# Reshaping an antibody against a stress-response A/B barrel protein

A proline sits in a short loop between a helix and a strand of the target, a stress-response A/B barrel domain-containing protein. An antibody Fv covers this loop, its flanks and the start of a neighboring helix. Every structure and binding outcome here is computed, not measured.

Target: MIKHIVMWKLKEQAEGADRATNAREMKRRLDECATVVPGILTFEVTLAQPDLEATYDVVLYSEFADRAALEGYIKHPTHQAVVPFIGAIREGRQCMDYEV

Starting Fv: VH: QVQLVQSGAEVKKPGASVKVSCKAFGYTFTYGAIHWVRQAPGQGLEWVGWILPKTGTTNYAQKFQGRVTMTRDTSISTAYMELSRLRSDDTAVYYCARANAVDENGNVRDYWGQGTMVTVSS VL: DIQMTQSPSSVSASVGDRVTIACRASQSIIDYLNWYQQRPGKAPQLLIYAADNLQSGVPSRFSGSGSGTDFTLTINSLQPEDFATYYCQQYYSPPRTFGGGTKLEIK

Numbering runs sequentially along each chain. Binder residues carry VH or VL, and unprefixed residues, like that proline, P38, belong to the target. Each step mutates the template, the best design so far.

## VH Y31V / VL Y32T

VH Y31 rests on target L41, and VL Y32 on H76 and P77. Does shrinking both tyrosines hurt binding?

Yes, predicted binding falls sharply, and no reliable pose emerges. Short, branched side chains may not reach what the rings cover, though either mutation could be responsible. The template stays.

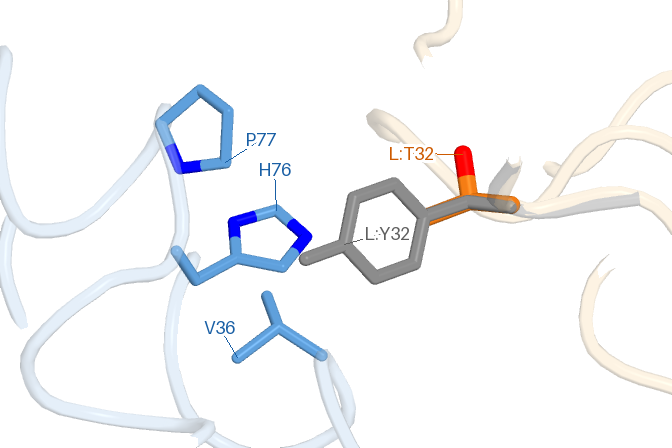
VL Y32T on the earlier pose near V36, H76 and P77, with the old side chain gray, the new one orange and target residues blue. Only one of the repeated predictions is pictured each time, with dashes for its possible hydrogen bonds; the text follows the consensus of the predictions, so the two can differ.

## VL Y32N

Asparagine replaces the ring lying against H76 and P77. Does that leave binding intact?

Yes, it is predicted to be essentially untouched. VL N32 hydrogen-bonds to H76 and VL Y91 gains packing on V36, while VH N100 loses its contact with P38. The gains and losses seem to cancel, and the template keeps its tyrosine.

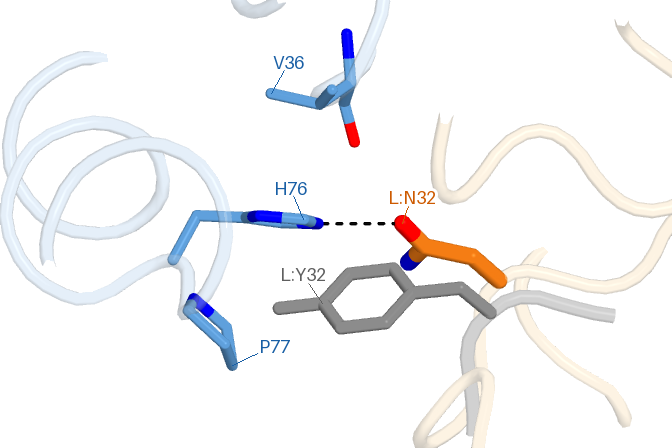
VL Y32N beside target V36, H76 and P77.

## VH A33R / VL Y91L

VH A33 grazes T35, and VL Y91 only brushes V36. Is this pair positive, negative or null for affinity?

Strongly negative, the prediction says, and it is dropped. There is no dependable pose to inspect, but arginine may be too large for the alanine's space.

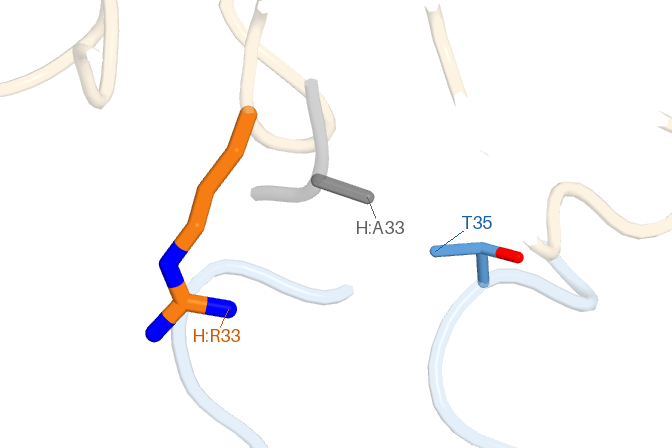
VH A33R next to target T35.

## VH K54R

VH K54 lies against T42 and E44, forming a salt bridge with the latter. With arginine here, would the complex be more or less stable?

About equally stable, as modeled. Arginine keeps the salt bridge and packs against T42 and Y61, suggesting that either positive side chain suits this strand surface. Lysine stays.

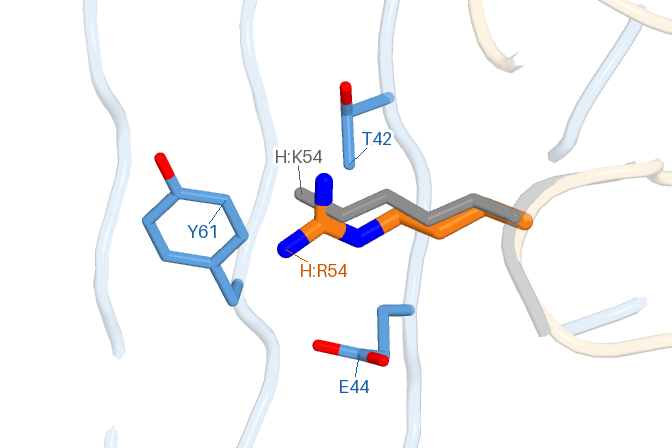
VH K54R with target T42, E44 and Y61.

## VH W50N / VH V102N

VH W50 covers A34 and T35, while VH V102 touches P38, G39 and A65. Briefly: two asparagines and binding?

They severely impair predicted binding and are discarded. The pose is uncertain, but a small polar amide is probably a poor substitute at one or both of these nonpolar contacts.

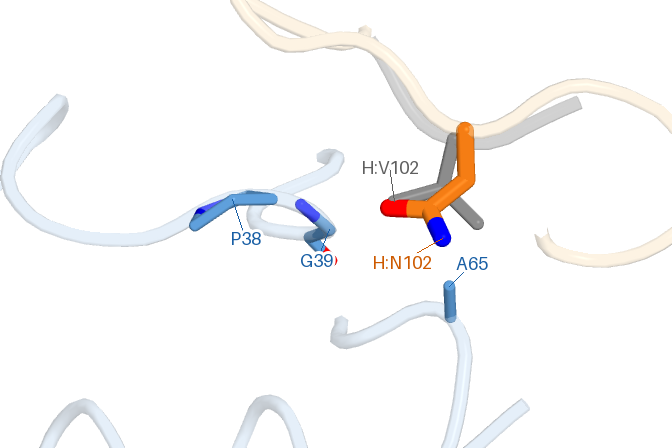
VH V102N overlaid on the earlier pose, near P38, G39 and A65.

## VH H35N / VH W50R / VL P94Y

VH W50 sits on A34 and T35, with VH H35 just reaching T35 and VL P94 skimming E32. Does replacing all three hurt binding?

Yes, badly in the prediction, which finds no convincing pose. Losing the tryptophan's flat face is a plausible cause, though it is not isolated. The template is unchanged.

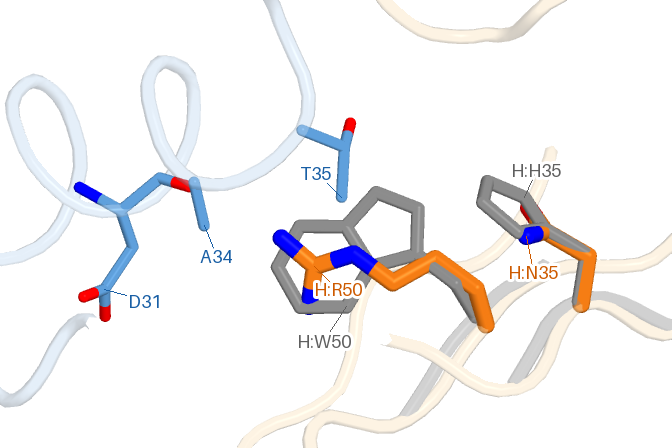
VH W50R and VH H35N on the earlier pose, by D31, A34 and T35.

## VH Y31H / VH A33L / VH T57Y

VH Y31 contacts L41, VH A33 lightly touches T35, and VH T57 meets D31. Does this trio leave binding intact?

No, computed binding is far weaker, and the trio is set aside. No pose can be trusted, but the larger leucine and tyrosine might crowd the helix, and histidine may cover L41 less well.

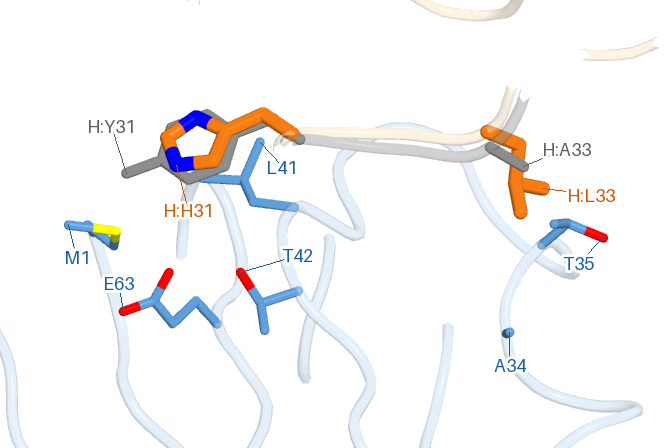
VH Y31H and VH A33L placed on the earlier pose, near A34, T35, L41 and T42.

## VH Y31W / VH K54E / VH T57Y

VH Y31 and VH T57 touch L41 and D31 respectively, and VH K54 pairs with E44. How does this set rate for affinity: positive, negative or null?

Very negative, by prediction, with no settled pose, so it is not kept. Glutamate would turn the salt bridge into a meeting of like charges, and the bulkier rings could add to the damage.

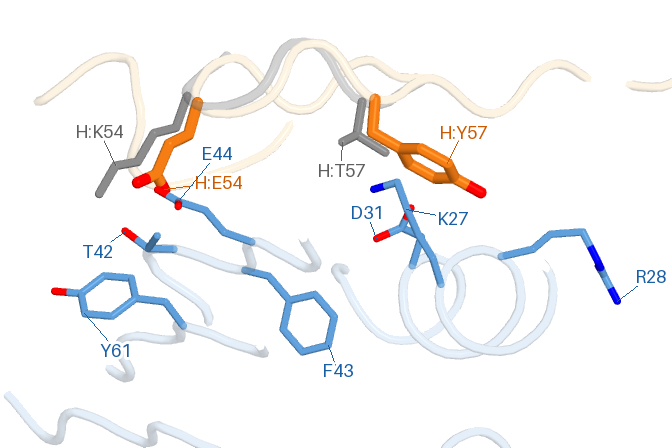
VH K54E and VH T57Y on the earlier pose, with D31, T42, E44 and Y61.

## VH Y31I

Only the tyrosine on L41 changes here. Would isoleucine make the complex more or less stable?

Less stable in the model, and the pose becomes uncertain. Hydrophobicity alone is apparently not enough, and tyrosine's shape or reach may matter. The template retains it.

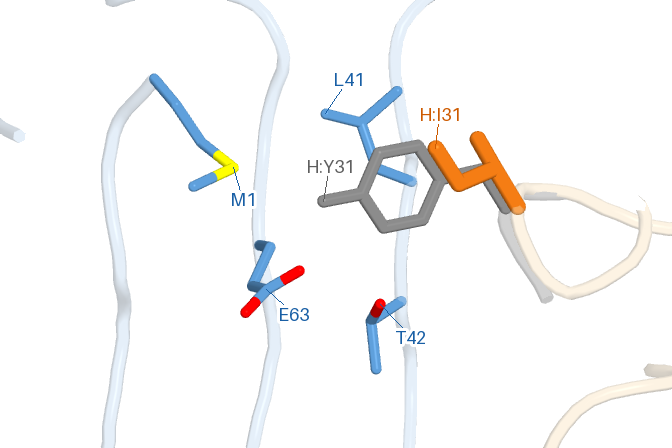
VH Y31I among target M1, L41, T42 and E63.

## VH Y31L / VH L52F / VH V102T

VH Y31 leans on L41, VH L52 on A34, and VH V102 on P38, G39 and A65. In short, what do these swaps do to binding?

They greatly impair it in the prediction, leaving no credible pose, and are rejected. Replacing VH Y31 is already suspect, while the effects of the added ring and hydroxyl cannot be separated.

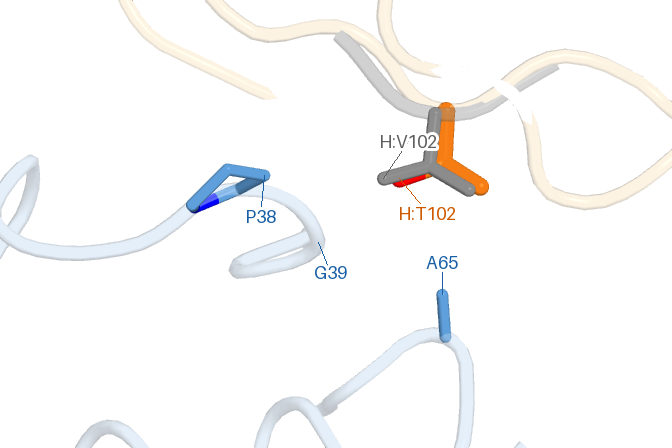
VH V102T superimposed on the earlier pose, beside P38, G39 and A65.

## VH G32M / VL Y32W

VH G32 makes a backbone-to-backbone hydrogen bond with L41, and VL Y32 covers H76 and P77. Does enlarging both hurt binding?

Yes, the expected loss is large, and the template stands. The Fv has no clear placement. Glycine may allow a close backbone approach that methionine blocks, though tryptophan could also fit poorly.

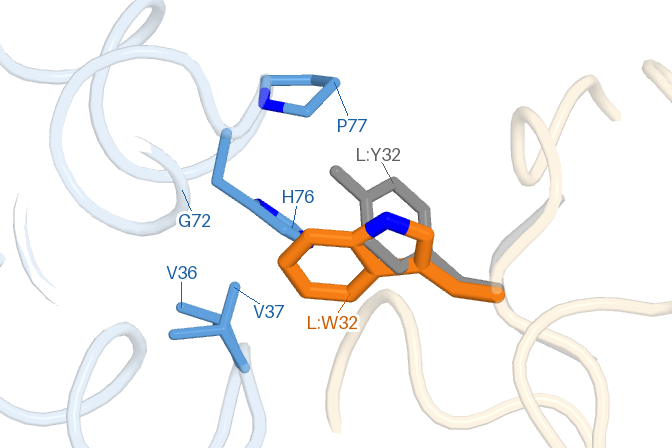
VL Y32W on the earlier pose, near V36, H76 and P77.

## VH H35P / VH T57V / VL Y32L

VH H35 grazes T35, VH T57 contacts D31, and VL Y32 lies on H76 and P77. Does binding survive these mutations intact?

No, it is predicted to suffer heavily, and none is kept. Without a reliable pose the cause is unclear, but proline lacks a backbone NH and could disturb the antibody's own strand.

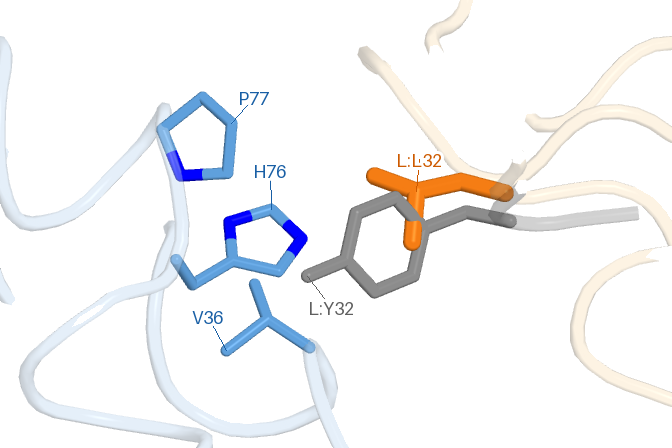
VL Y32L laid over the earlier pose, with V36, H76 and P77.

## VH T55S / VH R109K / VL D52N

VH T55 packs against E44, while VH R109 and VL D52 make no lasting target contact. Are these conservative swaps positive, negative or null for affinity?

Positive, the prediction says, and all three enter the template. VH S55 now only brushes E44, and the other two still have no consistent partner on the target. The contacts do not explain the gain.

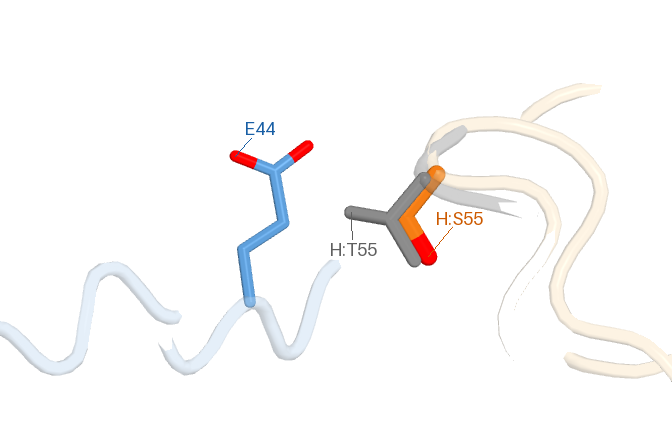
VH T55S beside target E44.

## VH G32K / VH A33Y / VH V108T

VH G32 bonds to the L41 backbone, VH A33 skims T35, and VH V108 rests on P38. Would these mutations make the complex more or less stable?

Far less stable, as computed, with no dependable pose, so they are dropped. Large side chains at two small positions may hold the loop away from L41, and threonine makes the P38 contact more polar.

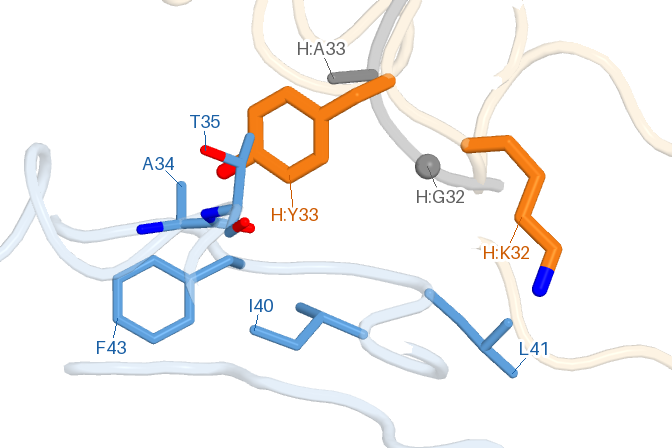
VH A33Y and VH G32K on the earlier pose, near T35, I40 and L41.

## VH V108I / VL R96A

VH V108 touches P38, and VL R96 hydrogen-bonds to the T35 backbone. Briefly: this pair and binding?

It improves predicted binding and joins the template. VH I108 stays on P38, while VL A96 makes no regular contact. VH N100 now bonds to the T35 backbone and packs against V37, and VL P94 reaches T78. Meanwhile VH K54 loses packing on E44, and VH V102 on G39 and A65.

Removing the arginine may let CDR-H3 settle against the target loop, or isoleucine may fill the space better. Neither is tested alone.

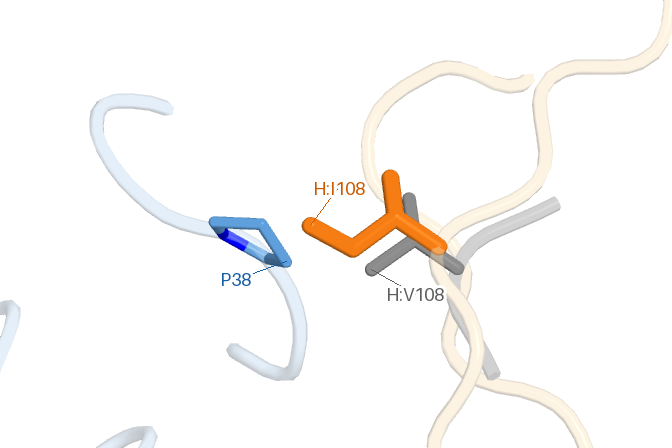
VH V108I against target P38.

## VH L52K / VH V102Y / VL P94A

In this template, VH L52 meets A34, VH V102 meets P38, and VL P94 touches E32 and T78. Does changing them hurt binding?

Yes, modeled binding drops steeply, and the template holds. The pose is unresolved, but a charge against A34, extra bulk at P38 and the loss of proline's rigidity could each contribute.

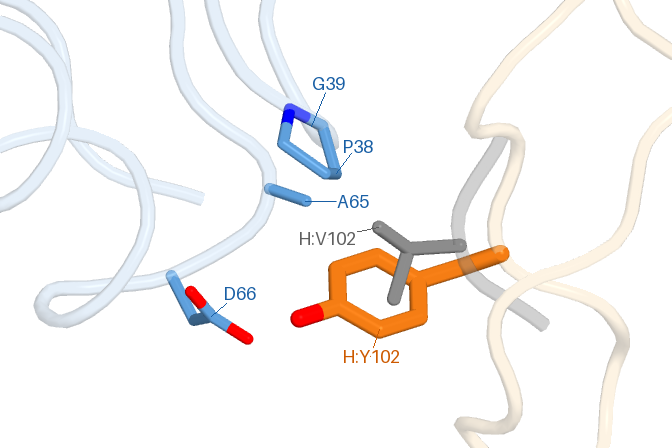
VH V102Y on the earlier pose, by P38, G39, A65 and D66.

## VH N100W

VH N100 packs against V37 and P38, hydrogen-bonds to the T35 backbone, and pairs its own backbone with that of G39. Does tryptophan leave binding intact?

Yes, and it is predicted to improve it, so the mutation is kept. VH W100 gives up the T35 bond but retains the other contacts. Its broad ring probably buries the nonpolar valine and proline well enough to outweigh that loss.

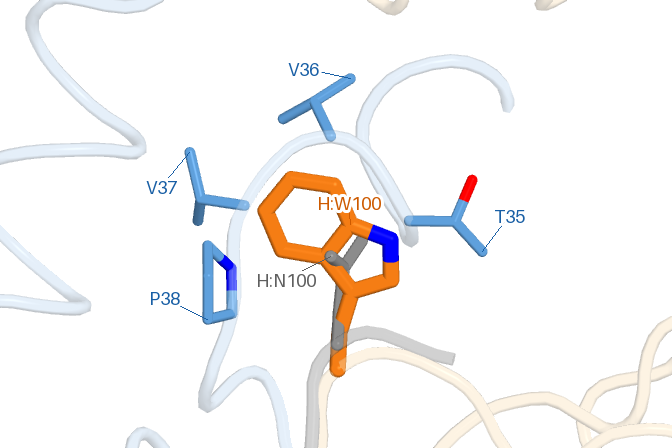
VH N100W with target T35, V36, V37 and P38.

## The final design

The best design carries VH T55S / VH N100W / VH V108I / VH R109K / VL D52N / VL R96A. Its predicted binding is far better than that of the starting Fv, with moderate confidence in the modeled interface.

Final Fv: VH: QVQLVQSGAEVKKPGASVKVSCKAFGYTFTYGAIHWVRQAPGQGLEWVGWILPKSGTTNYAQKFQGRVTMTRDTSISTAYMELSRLRSDDTAVYYCARAWAVDENGNIKDYWGQGTMVTVSS VL: DIQMTQSPSSVSASVGDRVTIACRASQSIIDYLNWYQQRPGKAPQLLIYAANNLQSGVPSRFSGSGSGTDFTLTINSLQPEDFATYYCQQYYSPPATFGGGTKLEIK

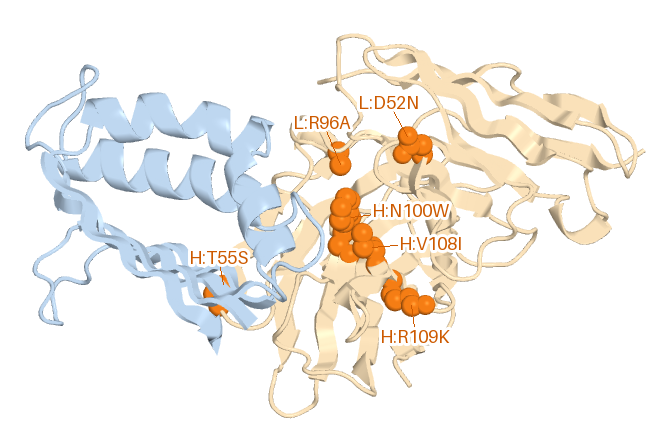
The final complex, with the target pale blue, the binder pale orange and side chains that differ from the start as orange spheres.

## What this target wants

The predictions favor nonpolar cover for the target's V37–G39 loop, supplied by VH W100, VH V102 and VH I108. Of these, only the tryptophan has a benefit shown by a single mutation. On the adjoining helix, VH W50 and VH L52 cover A34, and VH W50 also hydrogen-bonds to T35.

Along the strand, they favor tyrosine at VH 31 against L41, glycine at VH 32 for the backbone bond, and lysine or arginine at VH 54 opposite E44. At H76–T78, VL 32 accepts tyrosine or asparagine, while VL Y91, VL Y92 and VL P94 add hydrogen bonds and packing.

They disfavor designs that put bulk at VH 32 or VH 33, place an acid opposite E44, or replace VH Y31, VH W50, VH L52 or VH V102. Apart from VH Y31, these warnings rest entirely on combined mutations. A hydrogen bond to the T35 backbone appears dispensable, since predicted binding improves in both steps that replace a residue making one.